The surface this binder covers is a patch of loops and short stretches of strand on a C1q domain-containing protein from Helicoidea, mixing small or nonpolar residues with a few charged ones. The binder is a three-helix miniprotein of 66 residues. All structures here are computer models, and every effect on binding is predicted from them rather than measured.

Target: MLLTAVISLGLLSLVHGQCALKTVAFTAALSHSQTVDNNQVVVYDNTITNHGLGYDNKTGIFTAPAEGFFLFHLHLLKTKNQEAWLELFHNDDLIVSAYAQNSTQFDAAGNSVILWVMAGDRVDIRAHRLSGLFGKPDELYTTFSGHYVGAKS

Starting binder: SEFDRNLKELKSMNYSDEEKEETKFVLERRKKVYEEMYKNTKNKDKKEMAKEQISLPQAQIEILSQ

Predicted starting complex, target first:
Amino acid sequence: MLLTAVISLGLLSLVHGQCALKTVAFTAALSHSQTVDNNQVVVYDNTITNHGLGYDNKTGIFTAPAEGFFLFHLHLLKTKNQEAWLELFHNDDLIVSAYAQNSTQFDAAGNSVILWVMAGDRVDIRAHRLSGLFGKPDELYTTFSGHYVGAKS
Amino acid sequence: SEFDRNLKELKSMNYSDEEKEETKFVLERRKKVYEEMYKNTKNKDKKEMAKEQISLPQAQIEILSQ
């Protein structure tokens, strides 16, 4: 009886430990070059990873499935003869930016941020003004990704 | 199809009970977004896209509820 109770508690702790670990993670990329105008959301159509289904590749919006700290990355490769000025928004708040100046060459920029996010919150990438973003189906240059890091203690 | 690939991929995943509930929370919200788009848009192409996009989250919810 006592040994059975100890074994059961041990098994329960192991199961709860495994069930308590959560994966919310996405990576999306542009499959083709796109021009994105002022205040438009960048729609990364090529979903590489989308565990938890928080990212919608038809709207470009990540909706948080759970409350917690999330790490987000954005990376861009700008098209030749255009600039790219992208902004990560948490709901309607501008959080971080990535900028590559207008030039005749490809150029890259990016940024990362850890945010406390509530369940149902929105995170998306918007163009500050007309931006030229390079993309190819088999090469992942312009990307948006994020994942759950942890809960508050 | 993209629809079939999404369902096959989801069936292949081993979601925990907590992950299932959190994922269904997002899918219900996504379905409502497309339902509102369907009701409110006059653009024929957006209306058709919205109708098509309602069926995917509904099917994903059904998989996660099994």
């Amino acid at each position: 009886m006592l040994l059975t109770a100890v074994i059961s508690l041990g098994l329960l702790s192991l199961v709860h430990g495994q069930c308590a670990l959560k994966t919310v993670a996405f990576t999306a990329a542009l499959s083709h070059s796109q021009t994105v105008d002022n205040n438009q959301v960048v729609v990364y159509d090529n979903t590489i990873t989308n565990h938890g289904l928080g990212y919608d590749n038809k709207t470009g919006i990540f909706t948080a499935p759970a409350e917690g700290f999330f790490l987000f990355h954005l990376h861009l490769l700008k098209t030749k003869n255009q600039e790219a000025w992208l902004e990560l928004f948490h709901n309607d708040d501008l959080i971080v930016s990535a900028y590559a100046q207008n030039s005749t060459q490809f150029d890259a920029a990016g940024n990362s941020v850890i945010l406390w996010v509530m369940a149902g919150d929105r995170v998306d990438i918007r163009a500050h003004r007309l931006s030229g973003l390079f993309g190819k189906p088999d090469e992942l240059y312009t990307t948006f990704s994020g994942h759950y890091v942890g809960a508050k203690s | 199809s993209e629809f079939d690939r999404n369902l096959k991929e989801l069936k292949s995943m081993n979601y925990s009970d907590e992950e299932k509930e959190e994922t269904k929370f997002v899918l219900e919200r996504r379905k409502k977004v497309y339902e509102e788009m369907y009701k409110n848009t006059k653009n024929k192409d957006k209306k058709e896209m919205a109708k098509e996009q309602i069926s995917l989250p509904q099917a994903q919810i059904e998989i996660l509820s099994q």

Each round makes two replacements in the template, the best design so far, and is judged against it. Replaced residues always belong to the binder.

If the binder carries p.Ser16Thr and p.Glu19Thr, does predicted binding get stronger? Ser16, in a loop, has no steady contact, while Glu19, in the second helix, rests against target Lys22 and hydrogen-bonds to the backbone of target Thr23. No, predicted binding weakens sharply. No reliable complex emerges; threonine may be too short to stand in for Glu19.

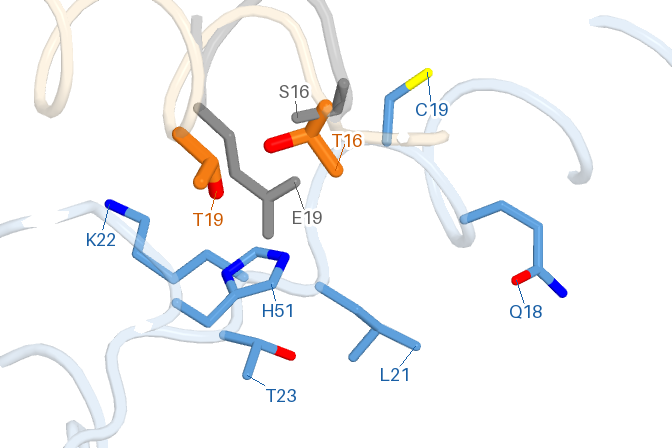
p.Glu19Thr and p.Ser16Thr, overlaid on the template's pose near target Lys22, Thr23 and His51, with old side chains gray, new ones orange and target residues blue. In every panel, a dashed line is a polar contact in that particular model; only those that persist from model to model count as bonds in the text.

True or false: p.Lys8Ala with p.Glu22Gln strengthens modelled binding? Lys8 makes no lasting contact, and Glu22 forms a salt bridge with target Lys22 and lies against target Pro65 and Ala66. False; predicted binding is essentially unchanged. Ala8 stays off the target, Gln22 touches all three partners without the charge pairing, and Glu19 gains a hydrogen bond to target His51.

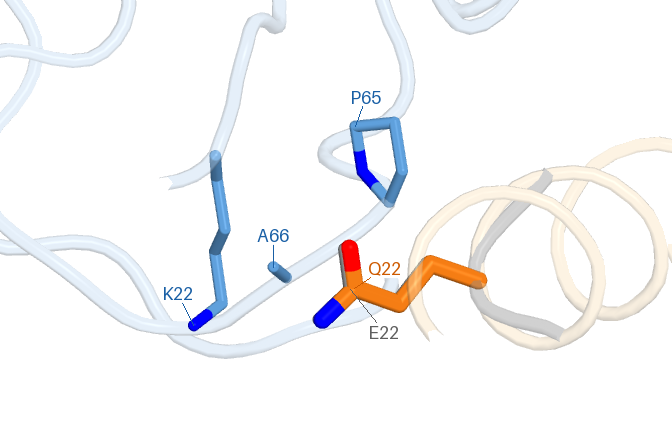
p.Glu22Gln beside target Lys22, Pro65 and Ala66.

What happens when p.Glu22Gln, at that same salt bridge, comes with p.Asn40Lys, at a position with no steady contact? Predicted binding stays put. Gln22 keeps only target Pro65 and Ala66, Lys40 finds no partner, and Glu19 again bonds to target His51. The bridge seems dispensable, perhaps because binder Glu18 also pairs with target Lys22.

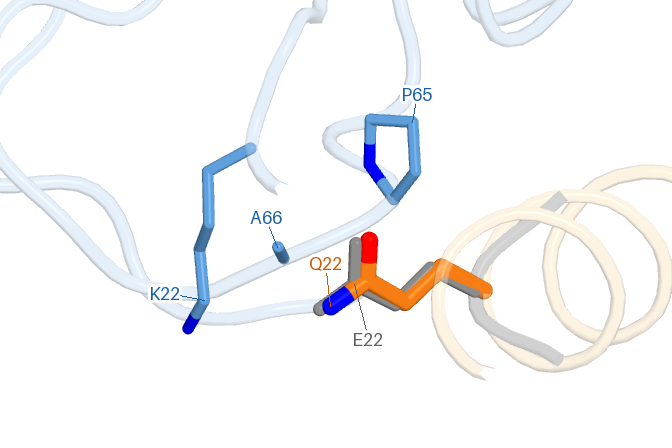
p.Glu22Gln with target Lys22, Pro65 and Ala66.

Will p.Glu2Gln and p.Glu19Met let the modelled binder engage more strongly? Glu2, in the first helix, forms a salt bridge with target Lys58, and Glu19 meets target Lys22 and Thr23. No, predicted binding is far weaker, with no dependable pose. Removing two negative charges near target lysines could explain it.

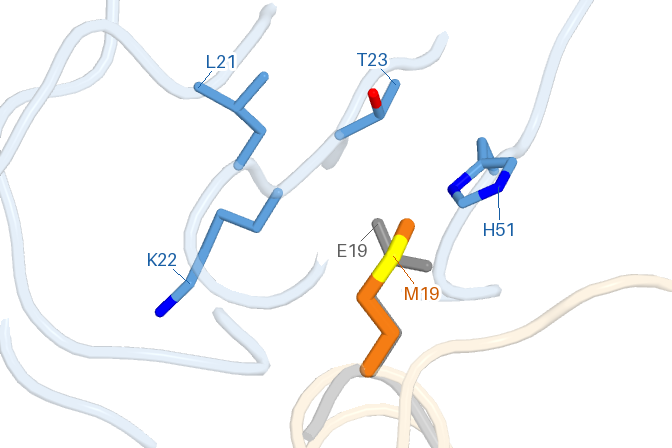
p.Glu19Met, overlaid on the template's pose near target Lys22, Thr23 and His51.

Would p.Glu19His with p.Val26Gln be expected to tighten binding? Besides Glu19's hold on target Lys22 and Thr23, this changes a valine nestled against target Thr63 and Pro65. No, modelled binding drops steeply and the binder's placement becomes uncertain. A longer, polar glutamine may suit that nonpolar contact poorly, though losing Glu19 could suffice.

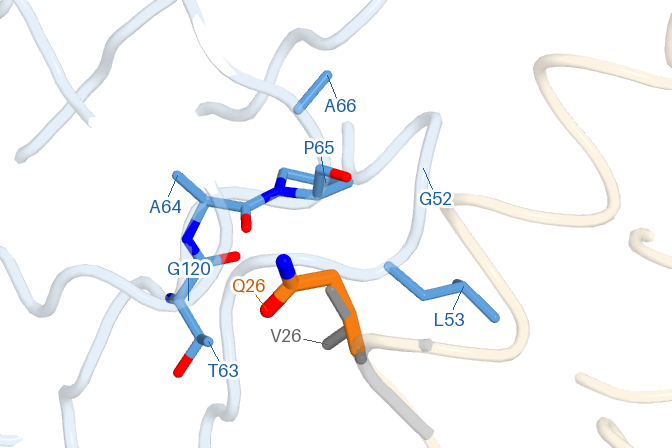
p.Val26Gln, overlaid on the template's pose near target Thr63 and Pro65.

True or false: p.Leu27Tyr with p.Arg30Gln is predicted to improve binding? Leu27 leans on target Leu53, while Arg30 hydrogen-bonds to the backbone of target Leu53 and Gly54 and lies against target Asp56 in a salt bridge. False; predicted binding is much weaker, and no convincing complex forms. Glutamine lacks arginine's charge and reach, and tyrosine may crowd the leucine contact.

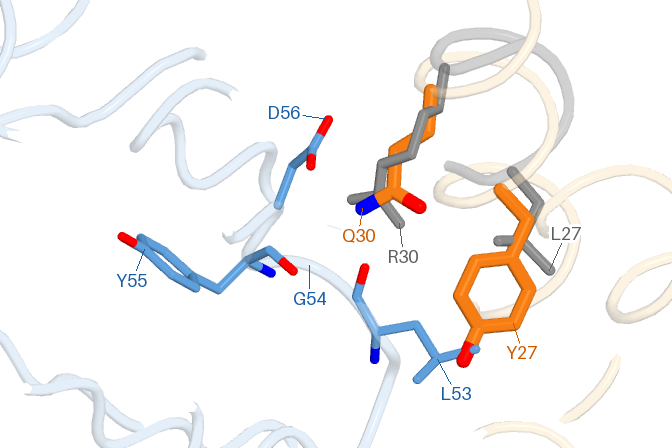
p.Arg30Gln and p.Leu27Tyr, overlaid on the template's pose near target Leu53, Gly54 and Asp56.

What follows from p.Glu2Gln and p.Arg30His, where the old residues pair with target Lys58 and Asp56? Predicted binding decreases greatly, leaving no trustworthy pose. Short and mostly neutral, histidine probably cannot span the target's aspartate and backbone as arginine does, and Glu2's charge goes too.

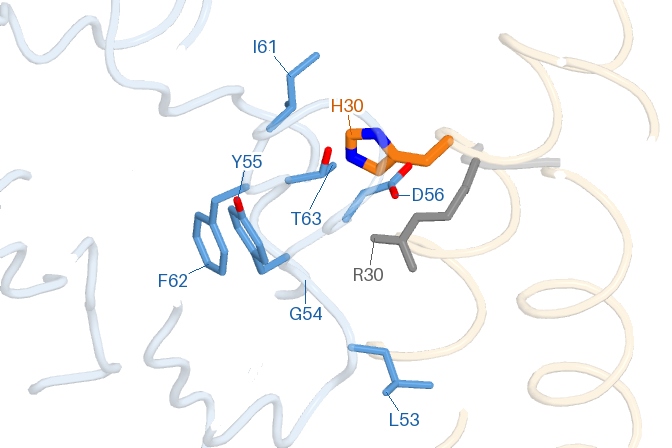
p.Arg30His, overlaid on the template's pose near target Leu53, Gly54 and Asp56.

Will p.Asn6Lys and p.Glu28Arg, replacing two residues with no steady target contact, give a firmer predicted hold? Yes, the binder is predicted to engage more strongly, and this becomes the template. Lys6 hydrogen-bonds to target Asn57, binder Met49 settles against target Lys58, and Arg28 has no regular partner. Lysine's reach plausibly extends the interface, although the two replacements cannot be credited separately.

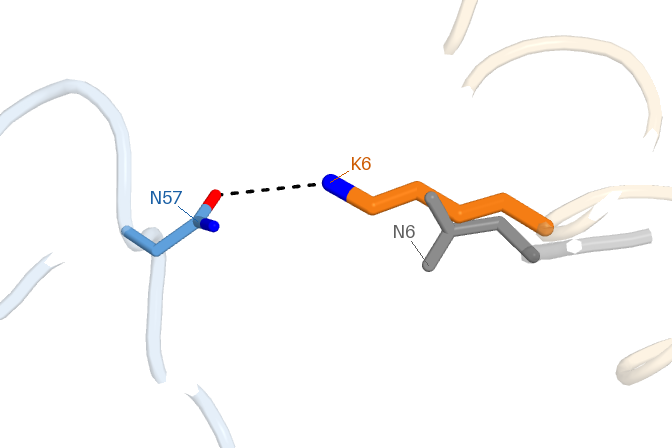
p.Asn6Lys beside target Asn57.

If this template carries p.Leu10Phe and p.Glu19Gln, does computed binding strengthen? Leu10 sits against target Leu53, and Glu19 now only grazes target Thr23 and His51. No, predicted binding falls a long way. Phe10 keeps the leucine contact, Gln19 bonds to the backbone of target Thr23, and binder Tyr34 adds contact with target Asp56. However, Glu2, Lys6 and Met49 lose their links to target Asn57 and Lys58, suggesting that the larger ring may nudge the first helix away.

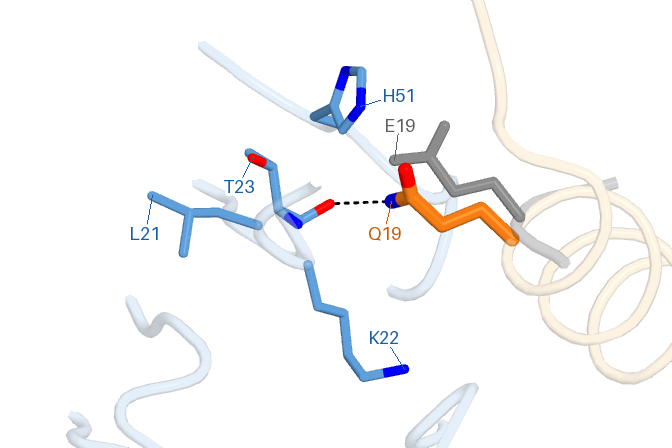
p.Glu19Gln near target Lys22, Thr23 and His51.

True or false: p.Tyr15His with p.Val26Phe strengthens predicted binding? Tyr15, in the loop, covers target His51 and Gly52 and bonds to the latter's backbone; Val26 meets target Thr63 and Pro65. False; computed binding is far weaker, with no settled arrangement. Histidine may fall short of the backbone, and phenylalanine may overfill valine's space.

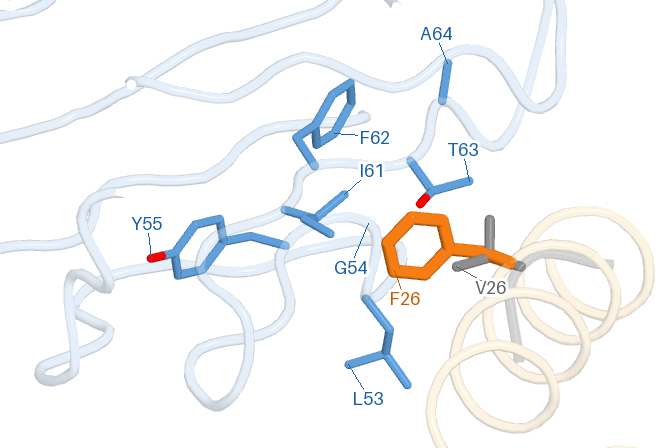
p.Val26Phe, overlaid on the template's pose near target Leu53, Gly54 and Thr63.

What do p.Gln53Ala and p.Gln60Arg do in the third helix? Gln53 rests on target Lys58, and Gln60 just brushes target Leu53. Predicted binding declines sharply, and the model cannot place the binder reliably. Alanine offers the lysine less surface, but such modest contacts hardly explain the size of the loss.

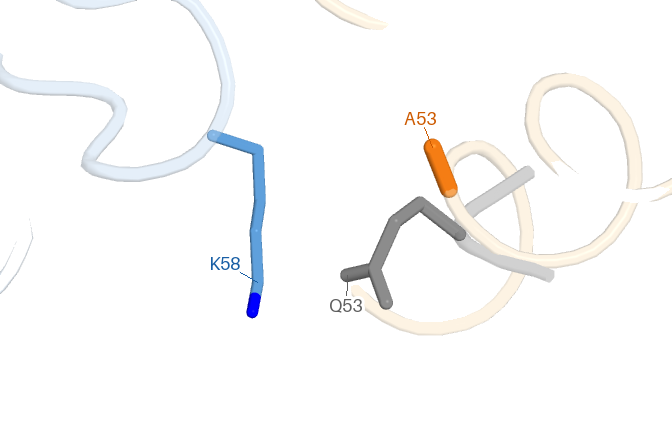
p.Gln53Ala, overlaid on the template's pose beside target Lys58.

Will p.Met13Thr and p.Tyr15Leu make the modelled loop grip harder? Met13 skims target His51, and Tyr15 lies over target His51 and Gly52. No, binding is expected to be much weaker, and no credible pose appears. Leucine has neither tyrosine's flat ring nor its hydrogen-bonding hydroxyl, which may matter here.

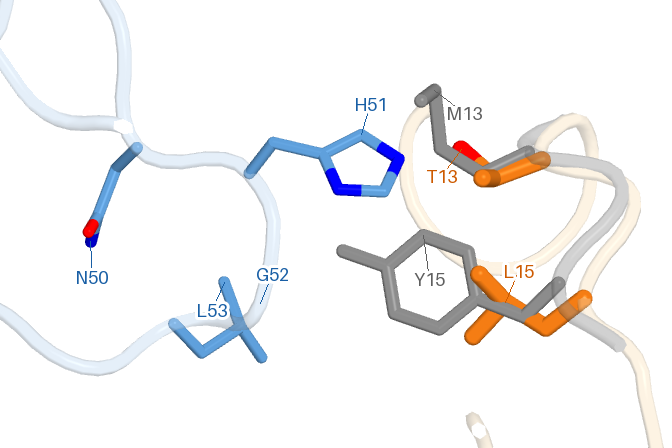
p.Tyr15Leu and p.Met13Thr, overlaid on the template's pose near target His51 and Gly52.

Would computed binding strengthen with p.Glu2Ala and p.Arg30Lys? Glu2 pairs with target Lys58, and Arg30 holds target Asp56 and the nearby backbone. No, predicted binding weakens greatly, without a well-defined complex. Lysine keeps the charge but lacks arginine's broad fan of hydrogen-bond donors; the loss of Glu2 may also contribute.

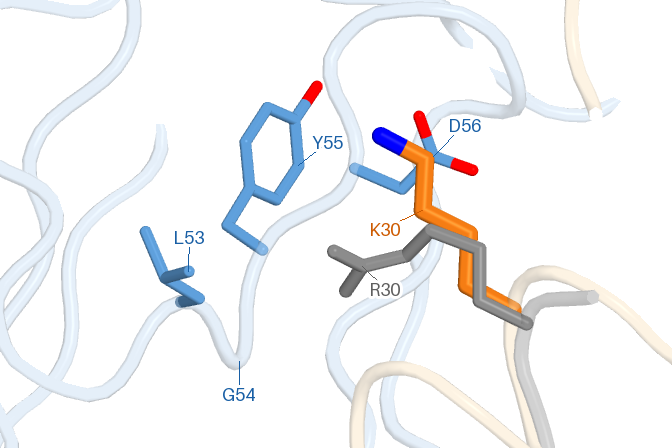
p.Arg30Lys, overlaid on the template's pose near target Leu53, Gly54 and Asp56.

True or false: p.Arg29Ile with p.Lys46Arg strengthens modelled binding? Arg29 lies against target Gly120, and Lys46 makes glancing contact with target Gln40. True, predicted binding improves, and both replacements join the template. Ile29 rests on target Thr63, while Arg46 has no steady contact. A compact nonpolar side chain may fit the threonine's methyl group well, though neither change is tested alone.

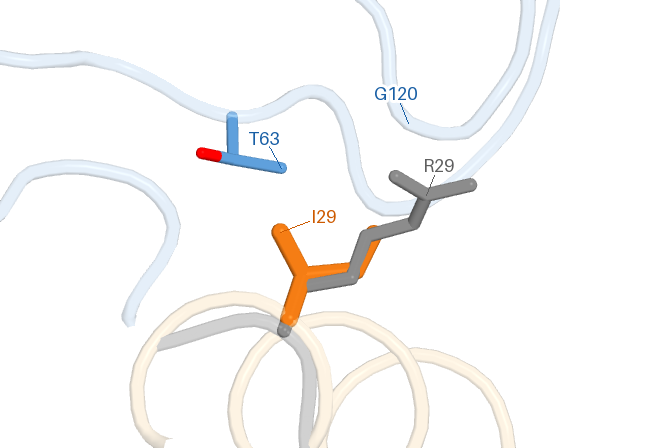
p.Arg29Ile near target Thr63 and Gly120.

What happens with p.Phe25Leu and p.Arg30His? Phe25 covers target Ala119 and Gly120, and Arg30 grips target Leu53, Gly54 and Asp56. Modelled binding decreases steeply. Leu25 only grazes target Pro65, Ala119 and Gly120, His30 keeps just the backbone bond to target Leu53, and Glu19 loses the bond it makes to target His51 in this template. Both new side chains seem too small for their jobs.

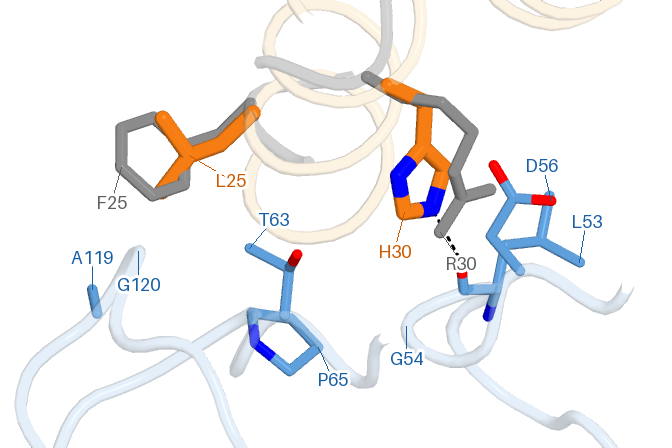
p.Arg30His and p.Phe25Leu among target Leu53, Gly54, Asp56, Ala119 and Gly120.

Is a binder with p.Tyr15Phe and p.Phe25Trp expected to engage the target more strongly? The old rings cover target His51 and Gly52, and target Ala119 and Gly120, respectively. No, far less strongly, by prediction. Phe15 touches only target Gly52, without the hydrogen bond, and Trp25 makes scant contact. Binder Met13 reaches target Leu53, but Glu19's bond to target His51 disappears. Tyrosine's hydroxyl probably matters, and extra ring size at position 25 appears to add no grip.

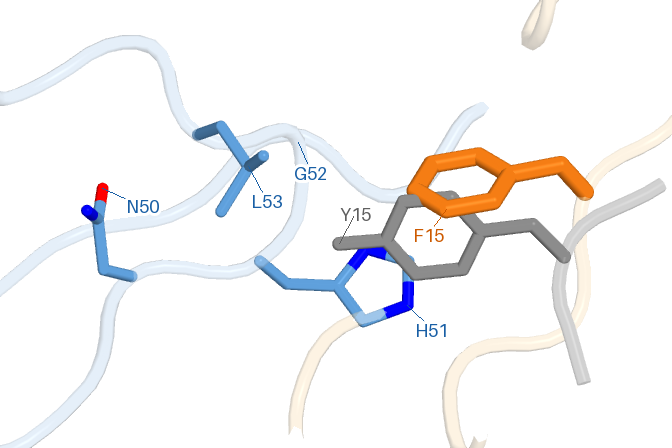
p.Tyr15Phe near target His51 and Gly52.

If the binder carries p.Lys6Asn and p.Met49Tyr, does computed binding get stronger? Lys6 bonds to target Asn57, and Met49 lies along target Lys58. No, it is predicted to weaken. Asn6 has no steady contact, Tyr49 scarcely reaches target Lys58, and binder Gln53 loses that lysine too, although Glu2 picks up a bond to target Asn57. Long, flexible side chains seem to suit this edge better.

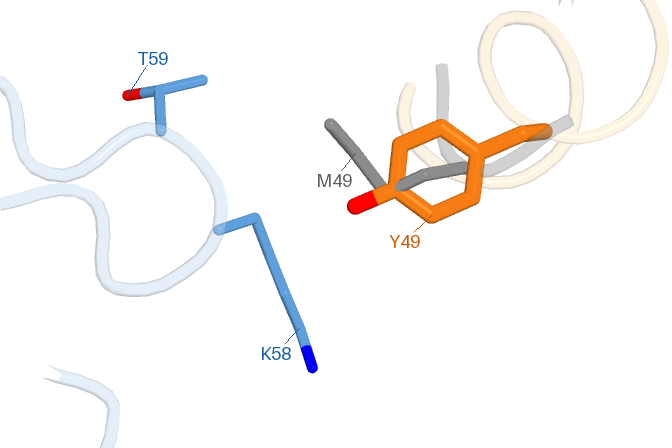
p.Met49Tyr near target Lys58 and Thr59.

The best design overall carries p.Asn6Lys, p.Glu28Arg, p.Arg29Ile and p.Lys46Arg. It is predicted to bind far better than the starting binder, with a confidently modelled interface.

Final binder: SEFDRKLKELKSMNYSDEEKEETKFVLRIRKKVYEEMYKNTKNKDRKEMAKEQISLPQAQIEILSQ

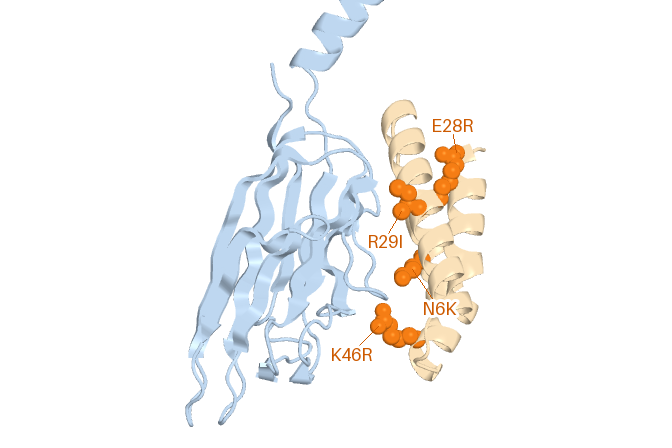
The final complex, with the target pale blue, the binder pale orange and side chains that differ from the start as orange spheres.

What, then, does this target want? Since replacements always come in pairs, each preference is an inference. The predictions favor binder Arg30 spanning target Asp56 and the adjacent backbone, supported by binder Tyr34, and binder Tyr15 bonding to target Gly52. They favor moderately sized nonpolar side chains: binder Leu10 and Leu27 around target Leu53, Val26 and Ile29 against target Thr63, and Phe25 over target Ala119 and Gly120.

At the edges, the predictions favor long, flexible side chains, with binder Glu2, Lys6, Met49 and Gln53 around target Asn57 and Lys58, and Glu19 near target His51. Binder position 22 tolerates losing its charge. The changes to avoid, on this computed evidence, are substituting binder Arg30 or Tyr15 even conservatively, neutralizing Glu2 or Glu19, and putting bulkier rings into the nonpolar contacts.